Client: The target is nitrogen regulatory protein P-II from Pseudomonadota.

Target sequence: MTTPATKISIVAERFLLPQIERVLEAERVSGYSIFPGGGKGAHGIHPVDGASLVREFSIVKLEAVILDRPAAERIAEALARESFQRHSGIVWLESVEVVRAEKF

Starting minibinder: SYTYTVRAEIVPGEDGRPLVRLTLTVEANGTLIIMNLPATEESAPEIAEIVREVLRELGLPDVDVEEIADRVEATVREALARQ

Modelled complex:
Amino acid sequence: MTTPATKISIVAERFLLPQIERVLEAERVSGYSIFPGGGKGAHGIHPVDGASLVREFSIVKLEAVILDRPAAERIAEALARESFQRHSGIVWLESVEVVRAEKF
Amino acid sequence: SYTYTVRAEIVPGEDGRPLVRLTLTVEANGTLIIMNLPATEESAPEIAEIVREVLRELGLPDVDVEEIADRVEATVREALARQ
Repeated sequence: MTTPATKISIVAERFLLPQIERVLEAERVSGYSIFPGGGKGAHGIHPVDGASLVREFSIVKLEAVILDRPAAERIAEALARESFQRHSGIVWLESVEVVRAEKF
Repeated sequence: SYTYTVRAEIVPGEDGRPLVRLTLTVEANGTLIIMNLPATEESAPEIAEIVREVLRELGLPDVDVEEIADRVEATVREALARQ
């Protein structure tokens, strides 16, 4: 049996990560994956490409699966309004089906 | 068949430099994309390319990615011109 859910994807500068995590945790999202980005497939986000300047702003991608679609929408709106108002950032939602896990 | 909406607006950033806020919905998969990026002469094609990349990653089989990207580019260009 599968359960409908929403996958949220977030691409932003790494220094925003603590704020993004707080938004997720406020909606009780505790299971998310964080991936390094920048220079590979993050076109249109300003990656630290070829600069070798190590004081670098880097891009991260965060993904999470959220059962409560309204909560995912609140997160996306909060990020756009608050975290991304001052800095570049991208968030998107998509509908997915998940096999139910005990701690989901 | 599917529907989509594109909205672009120019909003003030923290240091007073404008940002483009794009909101795109695609009904085919409950897709919502929101992004804020610096507003520049290159914003319209840059945002359209990001949308193209995201939509291709999502792999929505009945969605015309190029049509949506073209509409995004036009919408952003129009928003910038109103400034």

Consultant: All structures and binding effects here come from a model's predictions, not from measurements.

Client: What does Leu19→His do in the binder?

Consultant: It is predicted to impair binding. Leu19, on the second strand, rests against the target's Gln85, whereas histidine finds no steady partner. The binder shifts and loses contacts with the target's Trp92, Glu94 and Ser95. The starting design remains the reference, meaning the best so far.

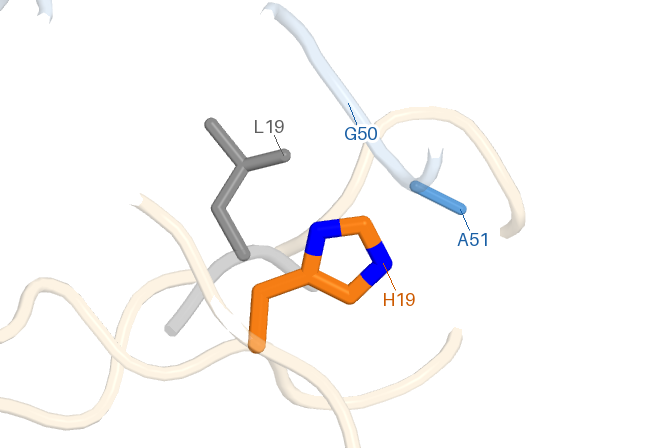
Leu19→His near target Gly50 and Ala51, with the old binder overlaid on the new pose, the old side chain gray, the new orange and target residues blue. Throughout, dashed lines are the polar contacts of just the one model drawn; the text counts only contacts that most of the models share.

Client: What about Thr31→Tyr, Leu32→Tyr and Ile33→Val together?

Consultant: This candidate is expected to be a much weaker binder. In the reference's third strand, Leu32 pairs backbones with the target's Leu93, and Ile33 lies against its Trp92. The candidate has no reliable placement. Bulky tyrosines might disrupt the pairing, but no substitution is isolated.

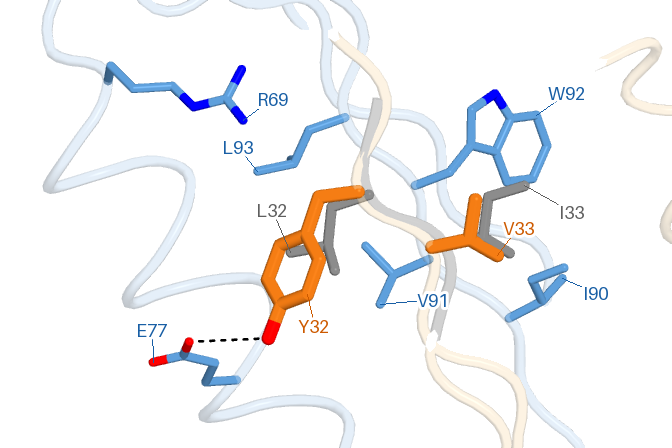
Leu32→Tyr and Ile33→Val, with target Arg69, Trp92 and Leu93.

Client: And Asn36→Val, farther along that strand?

Consultant: It is predicted to improve binding greatly, and becomes the reference. Asparagine hydrogen-bonds to the backbone of target Ala80 and Phe84. Valine gives up those bonds and packs against both residues, keeping the backbone pairing with target Gly89. This patch apparently prefers a compact hydrophobic group, and valine also suits strands.

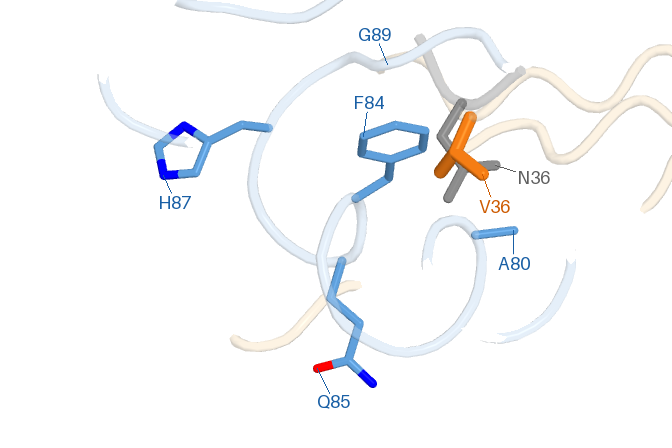
Asn36→Val beside target Ala80, Phe84 and Gly89.

Client: What follows from Ile33→Val, Pro38→Phe and Leu58→Ala?

Consultant: The candidate is expected to be a stronger binder, so all three carry forward. Pro38 only grazes the target's Ser88, while phenylalanine covers its Arg86, His87 and Ser88 loop. Val33 still meets target Trp92, and Ala58 loses leucine's contacts. As the binder shifts, its Arg21 gains hydrogen bonds to the backbone of target Phe84 and Gln85. Better loop coverage plausibly helps, though the credit cannot be divided.

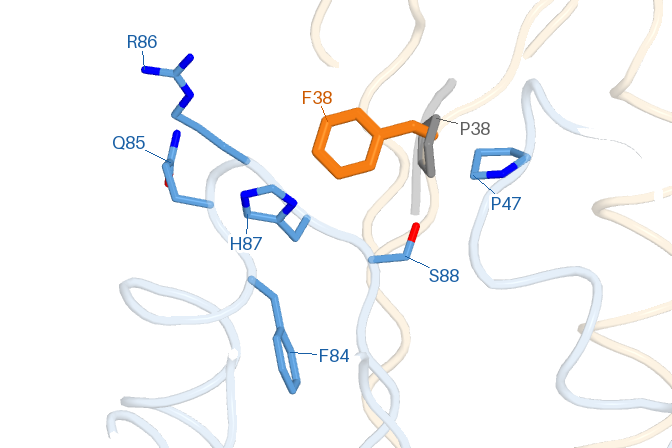
Pro38→Phe beside target Arg86, His87 and Ser88.

Client: How does Phe38→Ser compare?

Consultant: It is predicted to impair binding. Serine merely brushes target Val48 and Ser88, suggesting that the ring's broad contact with the loop matters. Phe38 stays.

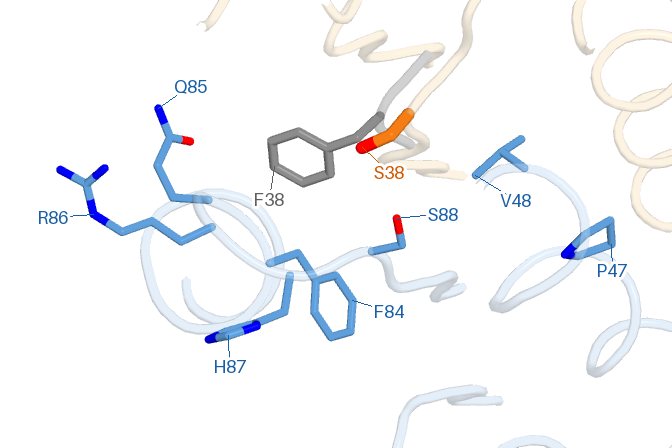
Phe38→Ser with target Val48, Arg86, His87 and Ser88.

Client: What about Ser43→Phe in the binder's first helix?

Consultant: Predicted binding is essentially unchanged. Serine has no steady partner, while phenylalanine reaches target Gly50 in a shifted pose. The added contact brings no evident benefit, and the reference stands.

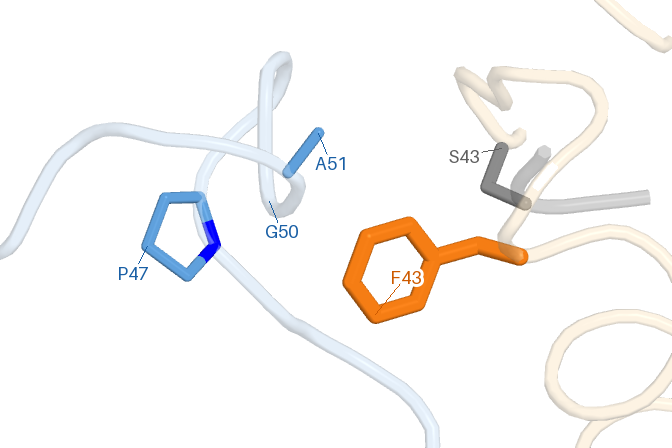
Ser43→Phe near target Pro47, Gly50 and Ala51.

Client: And Phe38→Met?

Consultant: This is expected to bind about equally well. Methionine still lies against target Arg86 and His87, and its backbone hydrogen-bonds to target Ser88, although the binder's Glu57 loses a salt bridge to target Lys61. An aromatic ring seems dispensable, but the reference keeps it.

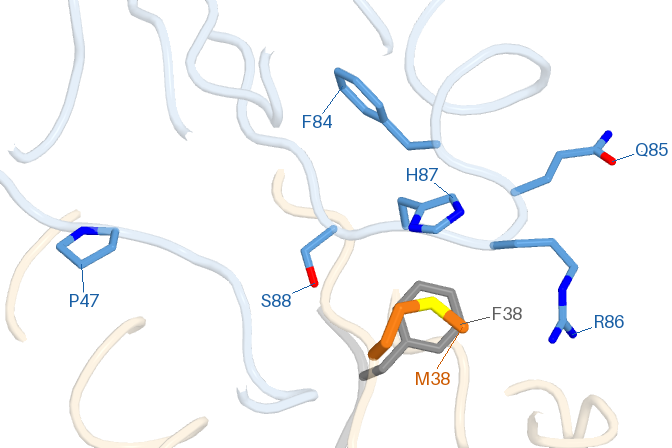
Phe38→Met beside target Arg86, His87 and Ser88.

Client: How do Pro12→Glu, Arg21→Lys and Asp62→Glu fare?

Consultant: They leave predicted binding about level and are not kept. Arg21 hydrogen-bonds to the backbone of target Ala80, Phe84 and Gln85, while lysine holds only Gln85, which appears tolerable here. Binder positions 12 and 62 have little or no target contact either way.

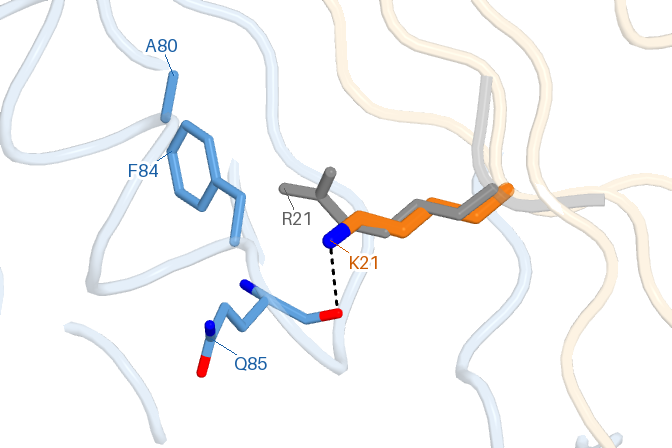
Arg21→Lys with target Ala80, Phe84 and Gln85.

Client: What of Val6→Ile, Phe38→Arg and Glu53→Asp?

Consultant: No real change in binding is predicted, so the reference holds. Arg38 trades the ring's packing for hydrogen bonds with target Arg86 and Ser88, perhaps an even exchange. Binder position 6 stays off the interface, and 53 still only skims target Gly41.

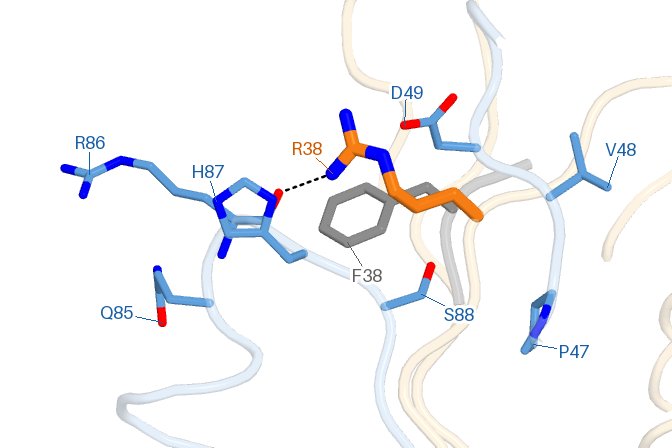
Phe38→Arg near target Asp49, Arg86 and Ser88.

Client: And Thr31→Asp, Val33→Ala and Glu46→Trp?

Consultant: That candidate is expected to be a far weaker binder. In the reference, Val33 contacts target Trp92, while the binder's Thr31 and Glu46 hardly engage. Alanine might weaken that packing, but the candidate has no dependable pose, leaving the cause uncertain.

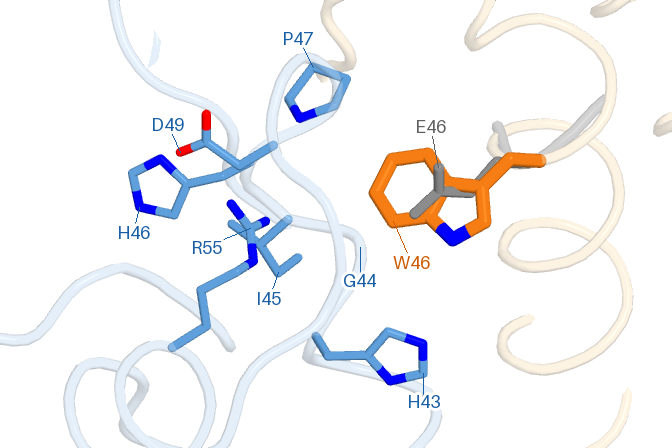
Glu46→Trp, with the candidate overlaid on the earlier pose, near target His43, His46 and Pro47.

Client: What happens with Glu27→Arg, Met35→Ala and Thr40→Ser?

Consultant: Together they are predicted to improve binding, giving a new reference. Glu27, on the second strand, has no steady partner, but arginine forms a salt bridge with target Glu73 despite approaching the positive target Arg69. Ala35 touches target Ile90 as methionine does, and binder position 40 remains free. The salt bridge is a plausible contributor, though it is not isolated.

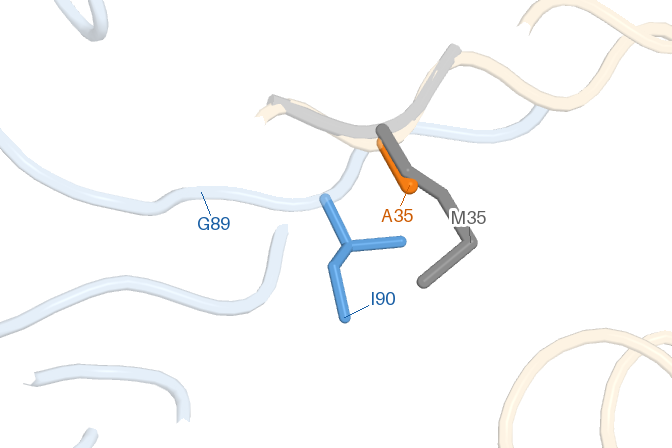
Met35→Ala beside target Gly89 and Ile90.

Client: How about Phe38→Glu?

Consultant: The expected result is a weaker binder. Glutamate makes a backbone hydrogen bond to target Ser88 but abandons the loop packing. The pose moves, and the binder's Arg21 loses its bonds to target Ala80 and Phe84. A negative charge seems a poor replacement for the ring, even with target Arg86 nearby.

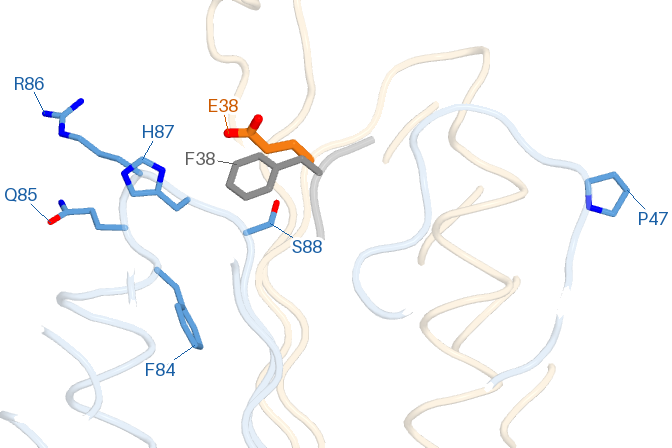
Phe38→Glu with target Phe84, Arg86 and Ser88.

Client: And Arg21→His, Leu37→Arg and Thr40's replacement changed again, Ser40→Glu?

Consultant: These are predicted to impair binding severely. The binder shifts, and His21 only grazes target Ala80 and Gln85, without arginine's hydrogen bonds. Binder position 37 remains marginal, and 40 has no steady contact. Lost reach at 21 may matter, but the contacts do not fully explain so large a drop.

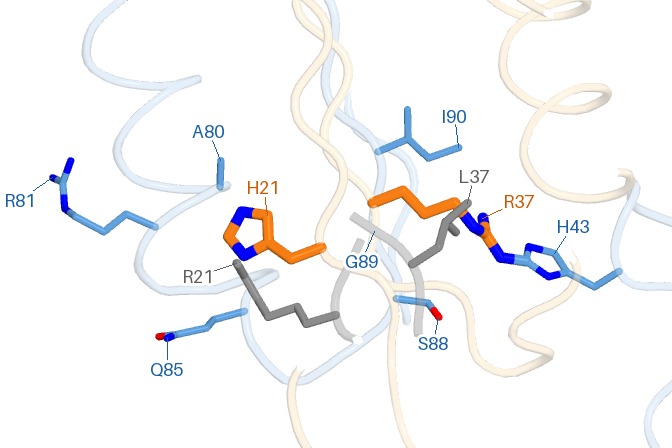
Arg21→His and Leu37→Arg near target Ala80, Gln85, Ser88 and Gly89.

Client: What do Arg21→Ala, Val36→Leu and Phe38→Arg give?

Consultant: A candidate expected to be a weaker binder. Leu36 preserves valine's contacts, and Arg38 still engages target Arg86, but Ala21 loses all of arginine's interactions. Since Arg38 is tolerated in an earlier candidate, position 21 is the likelier cause, though leucine's bulk could contribute.

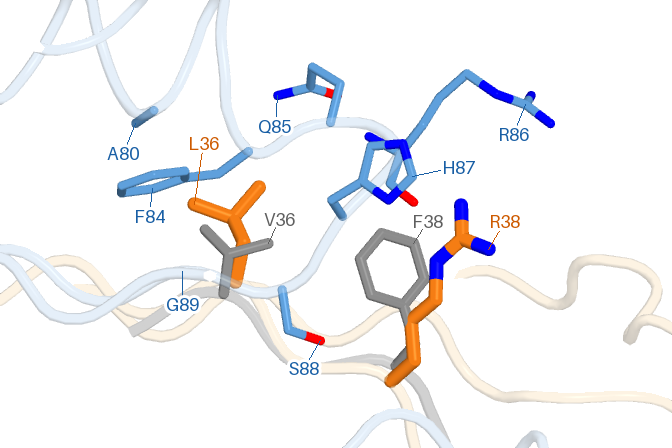
Phe38→Arg and Val36→Leu with target Ala80, Phe84 and Arg86.

Client: What does Val33→Ile do alone?

Consultant: Predicted binding stays much the same, and Val33 remains. Both branched side chains sit against target Trp92, which suggests the earlier Ile33→Val matters little by itself.

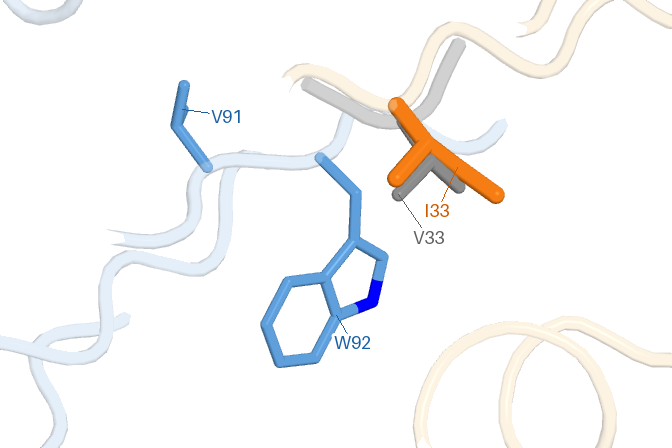
Val33→Ile beside target Val91 and Trp92.

Client: How about Gly30→Asp, Val36→Gln and Phe38→Pro?

Consultant: The combination is predicted to impair binding. Asp30 keeps the backbone bond to target Arg69. Gln36 swaps hydrophobic packing for hydrogen bonds to the backbone of target Gln85 and His87, and Pro38 scarcely reaches the loop. The binder shifts, and the new polar contacts apparently fail to repay the lost packing.

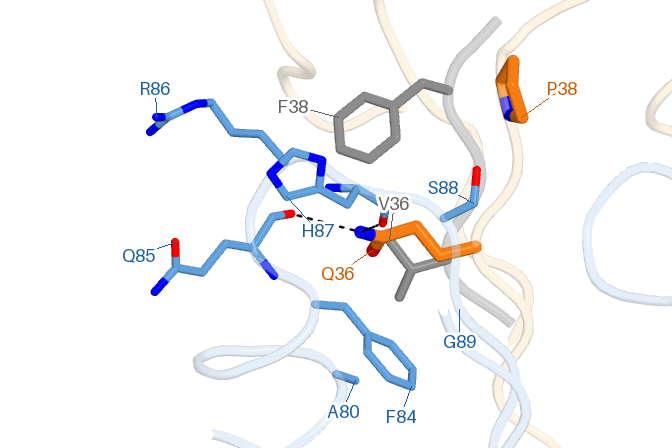
Val36→Gln and Phe38→Pro near target Phe84, Gln85, His87 and Ser88.

Client: And Arg27→Glu, Val36→Gln and Val54→Ile?

Consultant: This is expected to be a much weaker binder. Glu27 loses the salt bridge to target Glu73, while Gln36 keeps contact with target Phe84 but not Ala80. The binder's Arg21 also sheds hydrogen bonds as the pose moves. Ile54 reaches target Trp92 as well as Ile90, seemingly too little to compensate.

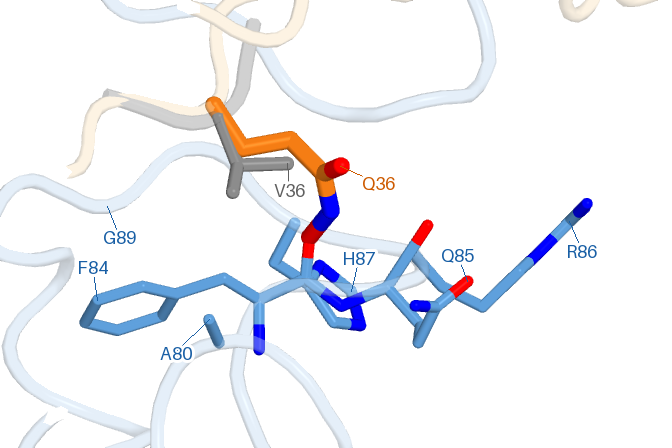
Val36→Gln with target Ala80, Phe84 and Gly89.

Client: What about Arg21→Lys, Leu32→Val and Ala58→Glu?

Consultant: They are predicted to impair binding. Lys21 touches target Gln85 without arginine's hydrogen bonds, while Val32 retains leucine's pairing and packing with target Leu93. Glu58 engages target Trp92 more than alanine does, but sits near the negative target Glu94. Repulsion and lost hydrogen bonds could both contribute, although lysine is tolerated in an earlier candidate.

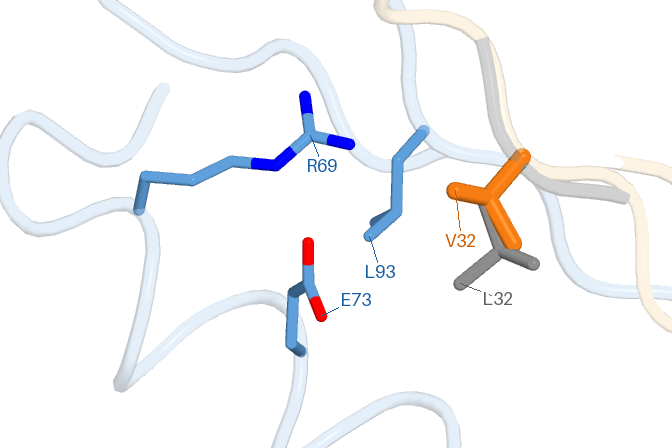
Leu32→Val near target Arg69, Glu73 and Leu93.

Client: Which design comes out best overall?

Consultant: The one carrying Glu27→Arg, Ile33→Val, Met35→Ala, Asn36→Val, Pro38→Phe, Thr40→Ser and Leu58→Ala. It is expected to be a far stronger binder than the start, with a confidently predicted interface.

Its sequence: SYTYTVRAEIVPGEDGRPLVRLTLTVRANGTLVIAVLFASEESAPEIAEIVREVLREAGLPDVDVEEIADRVEATVREALARQ

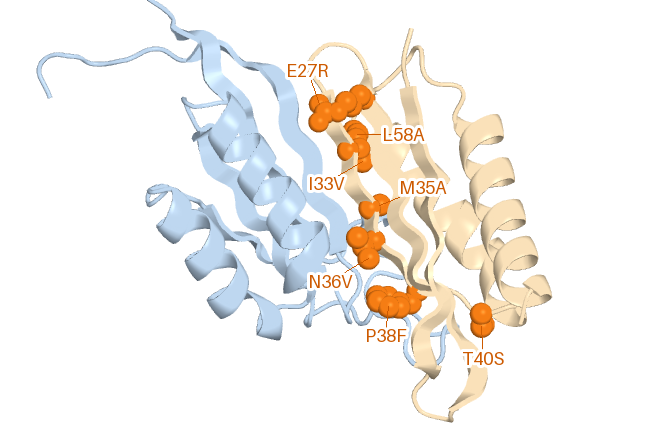
The final complex, with the target pale blue, the binder pale orange and side chains that differ from the start as orange spheres.

Client: So what does this target want from a binder?

Consultant: The predictions favor a strand that pairs with the target's own, joining binder positions 32, 34 and 36 to target Leu93, Val91 and Gly89 through their backbones. Hydrophobic side chains line it: leucine at 32, valine or isoleucine at 33 against target Trp92, and isoleucine at 34 against target Ala76. The clearest single gain is valine at 36, against target Ala80 and Phe84. Alanine appears sufficient at 35.

Around that strand, they favor long side chains that reach the target's Gln85 to Ser88 loop: phenylalanine, methionine or apparently arginine at binder position 38, and arginine at 21 to bond with the target backbone. Binder Arg27 opposite target Glu73 also looks useful, though the evidence for 21 and 27 comes only from combined substitutions.

They disfavor histidine at binder position 19, serine or glutamate at 38, and asparagine at 36. Less certainly, they argue against glutamine at 36, proline at 38, short side chains at 21, paired tyrosines at 31 and 32, and a negative charge at 58 beside target Glu94.